A minibinder on a DUF2240 family protein, one substitution at a time

Look first at the surface we want to cover. The target is a DUF2240 family protein from Candidatus Bathyarchaeota archaeon, and the binder lies across a mostly helical face of it, with a short strand and several loops along the edges. The face mixes greasy patches with many charged side chains. The binder is a minibinder of 87 residues: a short strand, a loop, and two long helices. Every structure and every binding outcome here is computed by a model, and nothing has been measured at the bench.

Target sequence: MRTSLLLEKHLKKQLLEFMEDREEPFSISLLVNCCLQPIPATMIRDMLCKLVDEGEVIRIDDERYMATRVLMKKWLRQKIKRNEEDVNFDELEVPRNLFKEISKLLRERPELGYIDESDFIRDAIRRSLYRR

Starting binder sequence: MKISFNFSNLTKEEKERIIDEAIELLLDFWPYIRIKVRKRLRKNFGGGGNPKEFKKELKKAVKERMKKSFQEILQDIIKENLEEFKR

Here is the predicted structure of the unmutated complex.
Amino acid sequence: MRTSLLLEKHLKKQLLEFMEDREEPFSISLLVNCCLQPIPATMIRDMLCKLVDEGEVIRIDDERYMATRVLMKKWLRQKIKRNEEDVNFDELEVPRNLFKEISKLLRERPELGYIDESDFIRDAIRRSLYRR
Amino acid sequence: MKISFNFSNLTKEEKERIIDEAIELLLDFWPYIRIKVRKRLRKNFGGGGNPKEFKKELKKAVKERMKKSFQEILQDIIKENLEEFKR
């Protein structure tokens, strides 16, 4: 009978999706209480162990777990907000040819009103963000 | 041939939105990043079971991909906006 194996695979996937949607750390007791009832705590622990072995969940301390995708997403956001030099996410490298194209545009069309190449790039980014 | 350029004139909210888009682009590569990290761990440490080294190698691989994703988004945005003015 392969029904229990299929059920376990579905519940494990469901558990992972729940953890990924909430973007927060979870204890086993929190998972039992929030959305996985009537799943026993022992089954949740077993599924978390398997997810940790697979690399989809990371145990962040003695009691708490976090989806690996969520942890890395939060870690990246935190590092970028801190402007850490080893990542250099606050400075972008613009290829020389592309920068020259911007400079040429600004020289040829001063009526566009851009102060400098930085201003053009900033406006381009804003236009893209608000277009979606 | 690259010129370093500082985004200091963007608002914090604008920077965060670009970062979020770059992170979402990076997440498209998530299966490959995880596999790559596992291969590195097996080659360097003779097998798995070390969560601390997995986390360390994962952070390294994610940082490398994030730099690429951010540069790709910026270059595409600039190219698209330049094309709007060439007509």

On the target, Met72, Trp75 and Leu76 offer greasy contact, as do Leu98, Ile102, Leu105 and Phe120 further along. Around them sit positive charges such as Arg69, Lys73, Arg126 and Arg127, and negative ones such as Glu56, Glu91 and Glu101. The starting design is the first incumbent. Each round makes one substitution in the incumbent, and only a predicted improvement replaces it.

Problem: Leu10 sits in the loop before the binder's first helix. Is this binder a worse binder after L10I than the incumbent is?

Solution: Yes, it is predicted to bind worse, so the incumbent stays. Leu10 has no lasting contact with the target, and Ile10 only grazes the target's Arg126. Elsewhere, binder Ile23 loses Arg77 and Met66 loses Ile80, while Phe54 gains Ile58. These small shifts don't clearly explain the drop.

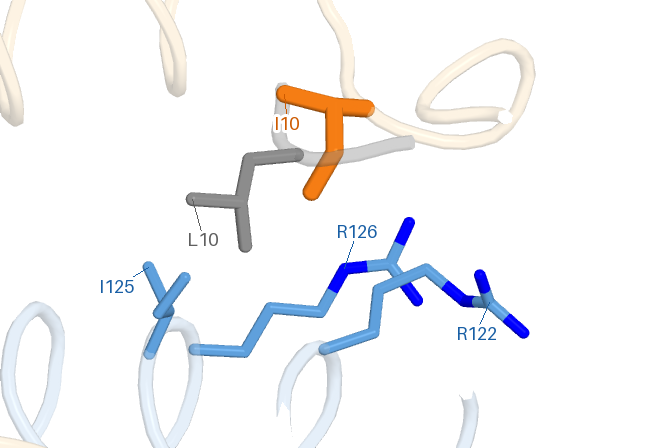
L10I beside the target's Arg122, Ile125 and Arg126, with the old side chain in gray, the new one in orange and the target's residues in blue. Each close-up shows one of several predicted models, with close polar atoms joined by dashes; the text follows the consensus of the predictions, so the two can differ.

Problem: Glu21 lies in the first helix. Before I put E21N on the order sheet, tell me: does it hurt binding to the target?

Solution: Yes, predicted binding suffers, and the incumbent stands. Glu21 only brushes the target's Leu129 and Arg132, whereas Asn21 rests firmly against Leu129. The extra contact doesn't rescue it. One possible reason is that asparagine gives up a negative charge near the positive Arg132.

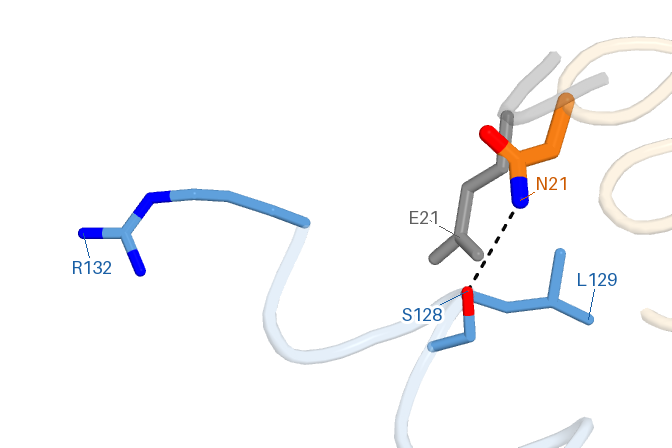
E21N near the target's Ser128, Leu129 and Arg132, with the old binder laid onto the new pose.

Problem: Glu14 is near the start of the first helix. Does E14H make the binder–target association less stable?

Solution: No, predicted stability is about the same, and the incumbent is kept. Glu14 forms a salt bridge with the target's Arg126. His14 loses it and lies against Leu129 instead. Perhaps the new packing makes up for the lost charge pairing.

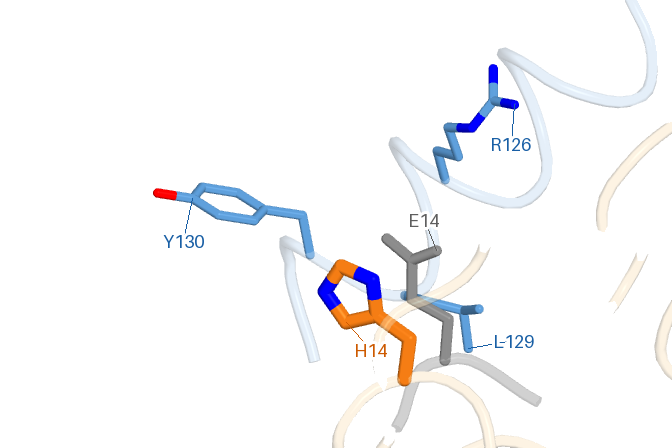
E14H near the target's Arg126, Leu129 and Tyr130.

Problem: Ile77 is in the second helix. Would you expect I77S, which trades a greasy side chain for a small polar one, to help this binder engage the target?

Solution: No, predicted engagement seems unaffected, so the incumbent holds. Ile77 touches the target's Ala124, Ile125 and Ser128. Ser77 keeps Ile125 and hydrogen-bonds to Ser128. That polar contact may offset the greasy surface given up.

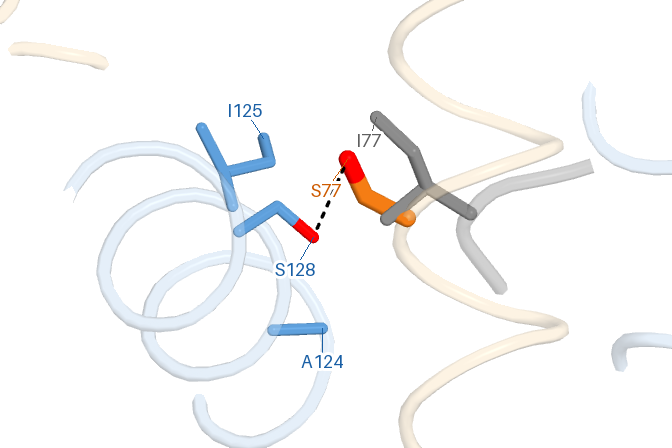
I77S near the target's Ala124, Ile125 and Ser128.

Problem: Lys15 follows Glu14 in the first helix. Relative to the incumbent, would K15H be expected to raise or lower binding to the target?

Solution: Lower it, most likely, according to the model, and the incumbent remains. Neither the lysine nor the histidine makes a lasting contact with the target, and the only changes elsewhere are small gains by binder Arg38 and Gln71. The contacts leave this result unexplained.

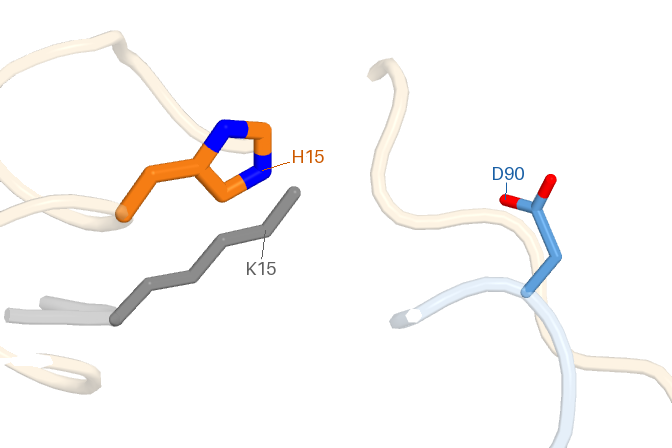
K15H near the target's Asp90.

Problem: Arg34 sits further along the first helix, beside a target loop. Is this binder a worse binder after R34Q than the incumbent is?

Solution: No, it is predicted to bind about the same, and the incumbent stays. Arg34 forms a salt bridge with the target's Glu56 and its side chain hydrogen-bonds to the backbone of Glu54. Gln34 keeps just one hydrogen bond, to the backbone of Gly55. The salt bridge, it seems, adds little overall.

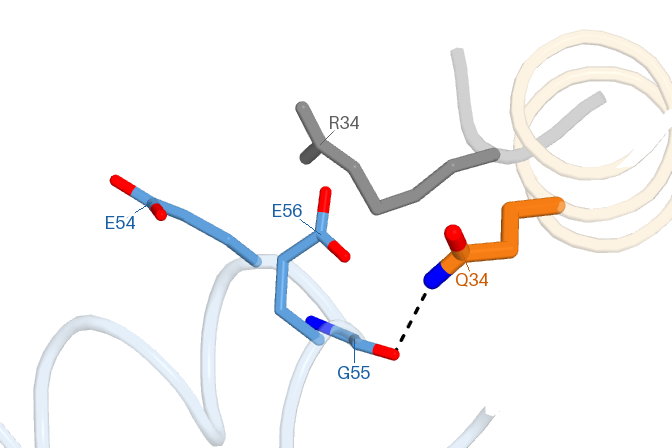
R34Q near the target's Glu54, Gly55 and Glu56.

Problem: Lys59 is in the second helix. Before I put K59E on the order sheet, tell me: does reversing this charge hurt binding to the target?

Solution: Yes, predicted binding suffers, and the incumbent is unchanged. Lys59 lies against the target's Met72 and Trp75. Glu59 stays on Trp75 and adds a hydrogen bond to it, but loses Met72. A likely reason is that a short, charged side chain suits this greasy pair poorly.

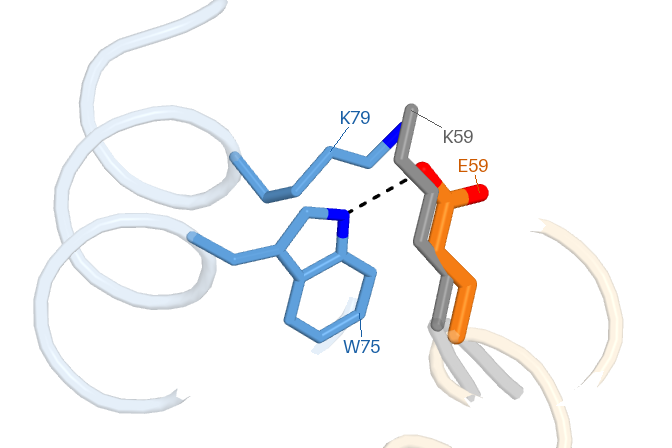
K59E near the target's Trp75 and Lys79, with the old binder laid onto the new pose.

Problem: Phe70 is also in the second helix. Does F70E make the binder–target association less stable?

Solution: No, predicted stability is about the same, so the incumbent carries on. Phe70 rests against the target's Phe89, and Glu70 finds no lasting partner. Binder Ile23 also loses Lys73. The aromatic contact looks less valuable than one might guess.

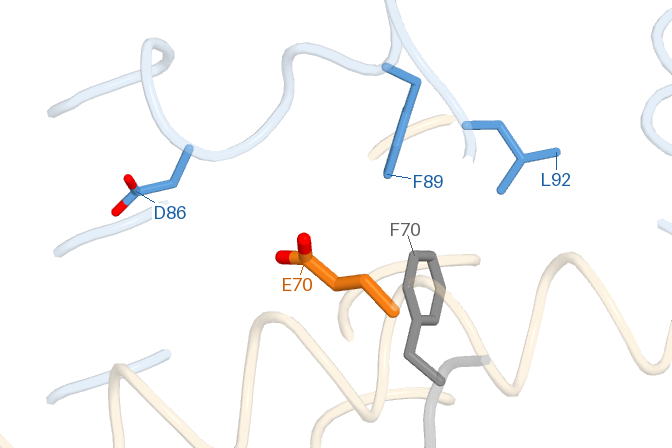
F70E near the target's Asp86, Phe89 and Leu92.

Problem: Leu82 lies towards the end of the second helix. Would you expect L82D to help this binder engage the target?

Solution: No, it should hinder engagement, the model predicts, and the incumbent stays. Leu82 nestles among the target's Glu101, Ile102, Leu105 and Phe120. With Asp82 the model can't place the side chain reliably, so its new contacts can't be read. Still, a negative charge is an unlikely fit for a greasy pocket that also holds Glu101.

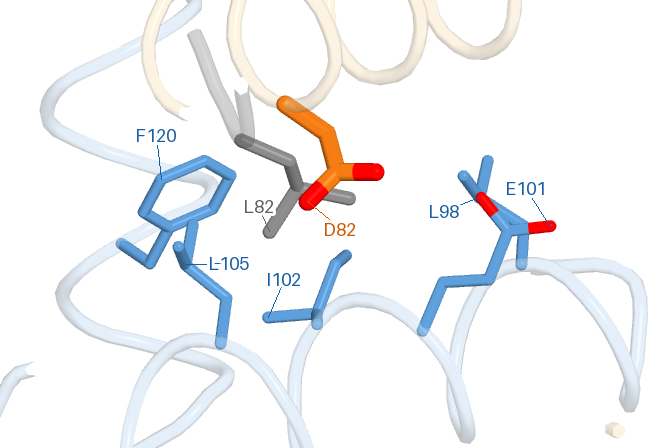
L82D near the target's Leu98, Glu101, Ile102, Leu105 and Phe120.

Problem: Ile23 is in the first helix. Relative to the incumbent, would I23V, a trim of a single carbon, be expected to raise or lower binding to the target?

Solution: Lower it, most likely, by the model's prediction, and the incumbent stands. Ile23 reaches the target's Lys73, Leu76 and Arg77, while Val23 holds only Leu76. The smaller side chain probably covers too little here, though binder Phe5 and Phe7 also lose contacts.

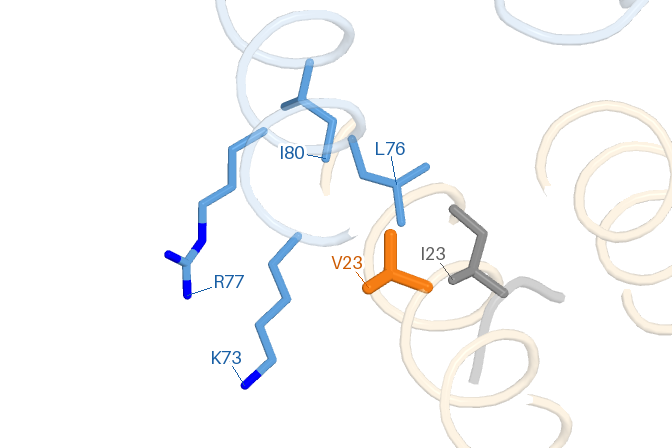
I23V near the target's Lys73, Leu76, Arg77 and Ile80.

Problem: Return to Arg34, this time with a greasy replacement. Is this binder a worse binder after R34L than the incumbent is?

Solution: No, it is predicted to bind better, and the design with R34L becomes the incumbent. Leu34 gives up the salt bridge to the target's Glu56 and the hydrogen bond to Glu54's backbone, and lies against Gly55 and Glu56. Since glutamine was neutral here, losing the charge alone doesn't seem to be enough; leucine's greasy packing may supply the gain.

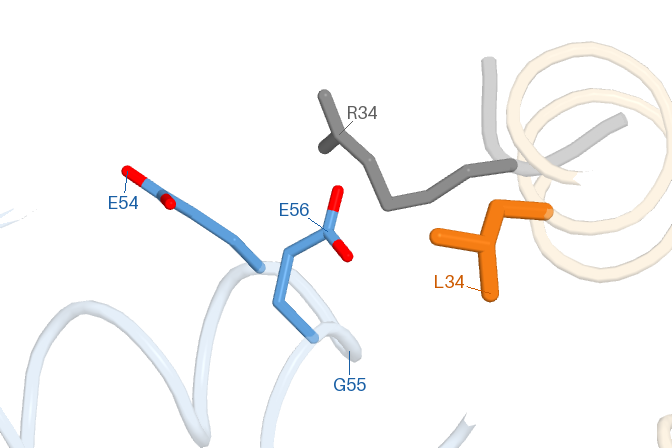
R34L near the target's Glu54, Gly55 and Glu56.

Problem: Position 59 comes up again, now on the new incumbent. Before I put K59F on the order sheet, tell me: does it hurt binding to the target?

Solution: No, it is essentially neutral in the prediction, and the incumbent with R34L stays. Phe59 keeps both of lysine's contacts, Met72 and Trp75 on the target. Glutamate lost Met72 and fared worse, so keeping that pair covered may be what counts.

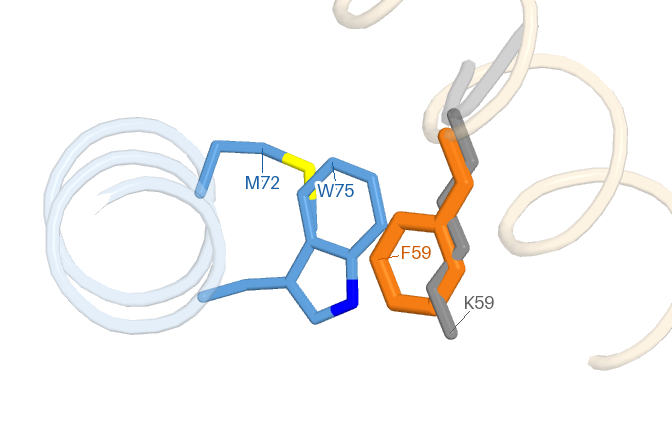
K59F near the target's Met72 and Trp75.

Problem: Glu84 is near the end of the second helix. Does E84D, the same charge on a shorter side chain, make the binder–target association less stable?

Solution: No, predicted stability is about the same, and the incumbent is retained. Glu84 has salt bridges to the target's Arg127 and Arg131, while Asp84 keeps only the one to Arg131. Keeping the negative charge near these arginines may be enough.

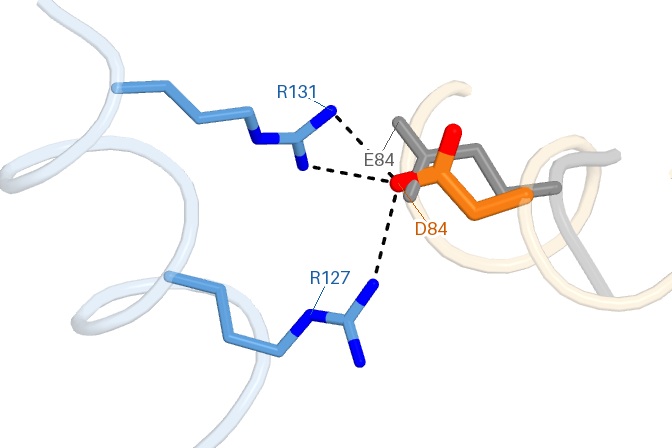
E84D near the target's Arg127 and Arg131.

Problem: Ser4 is in the binder's short strand. Would you expect S4V to help this binder engage the target?

Solution: No, predicted engagement seems unaffected, and the incumbent remains. Ser4 skims the target's Asp90 and Glu91, and Val4 sits more firmly against Glu91. A greasy side chain probably gains little from a charged neighbor.

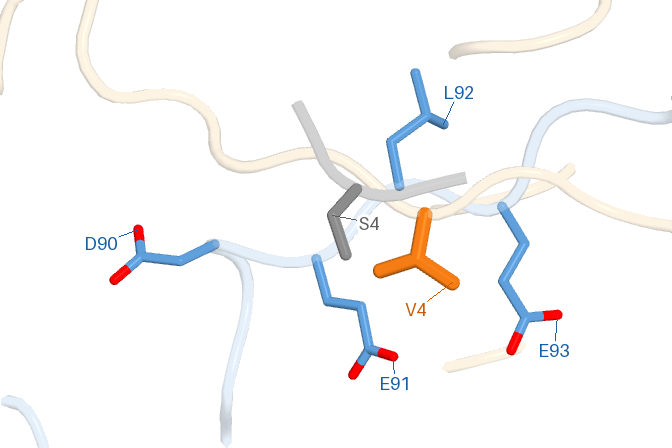
S4V near the target's Asp90, Glu91, Leu92 and Glu93.

Problem: Trp30 lies in the first helix, one turn before position 34. Relative to the incumbent, would W30A, which removes a large aromatic side chain, be expected to raise or lower binding to the target?

Solution: Raise it, most likely, and by a large margin in the prediction, so the design with R34L and W30A is the new incumbent. Ala30 still touches the target's Thr68, Arg69 and Met72, just as Trp30 does. Around it, binder Glu24 gains a salt bridge with Arg69, and Leu27's backbone gains a hydrogen bond to Arg69. Leu34 lets go of Glu56, and Arg38 loses its bond to Glu54's backbone. The smaller side chain may give its neighbors room to settle.

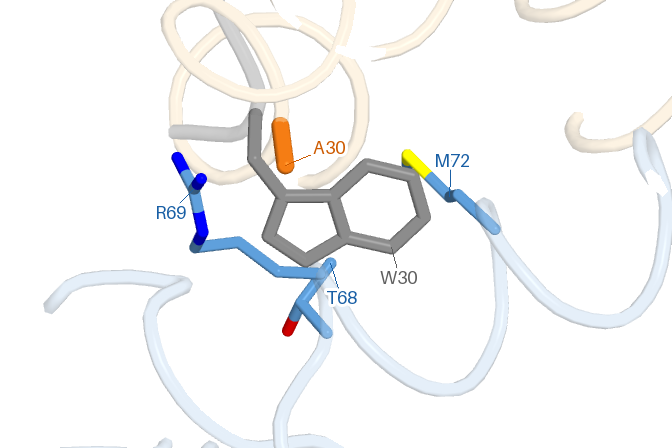
W30A near the target's Thr68, Arg69 and Met72, with the old binder laid onto the new pose.

Problem: Ile3 is in the short strand. Is this binder a worse binder after I3V than the incumbent is?

Solution: No, it is predicted to bind about the same, and the incumbent stays. Both side chains lie against the target's Val94 and Phe99, and both residues keep a backbone-to-backbone hydrogen bond with Leu92. With the contacts intact, losing one carbon seems to matter little.

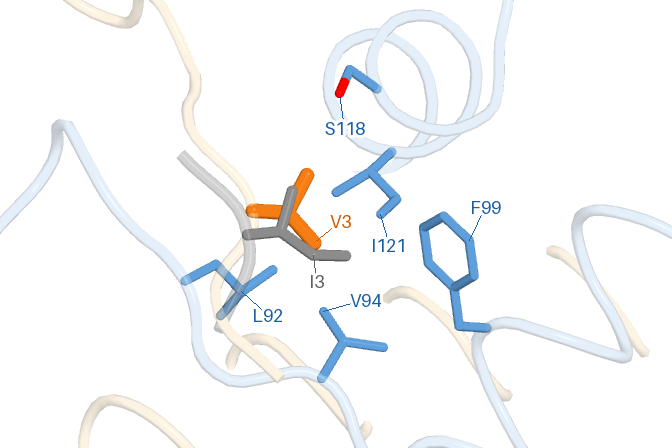
I3V near the target's Leu92, Val94, Phe99, Ser118 and Ile121.

The best design overall is therefore the start with R34L+W30A, predicted to bind far better than the start itself.

Final binder sequence: MKISFNFSNLTKEEKERIIDEAIELLLDFAPYILIKVRKRLRKNFGGGGNPKEFKKELKKAVKERMKKSFQEILQDIIKENLEEFKR

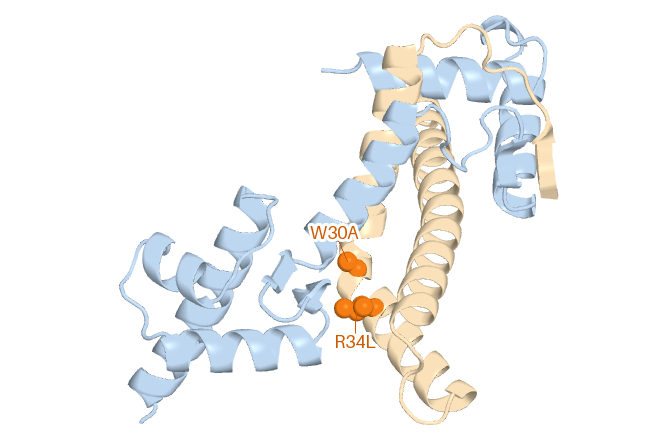
The whole final complex, with the target in pale blue, the binder in pale orange and the side chains changed from the start, at positions 30 and 34, as orange spheres.

So what does this target want from a binder? The predictions favor a first helix that is small at position 30, where alanine far outdoes tryptophan beside the target's Thr68, Arg69 and Met72, and greasy at 34, where leucine beats both arginine and glutamine. They favor isoleucine over valine at 23, against Leu76. In the second helix they favor leucine at 82 among Ile102, Leu105 and Phe120, and at 59 a side chain that covers Met72 and Trp75, whether lysine or phenylalanine. Avoid acids at both 59 and 82. Leu10, Lys15 and Glu21 are also best left alone, though the contacts say little about why. Positions 3, 4, 14, 70, 77 and 84 each tolerate the one substitution tried, which doesn't promise that they'd tolerate others. The broader lesson is that a visible salt bridge, or a large aromatic side chain, isn't proof of a valuable contact.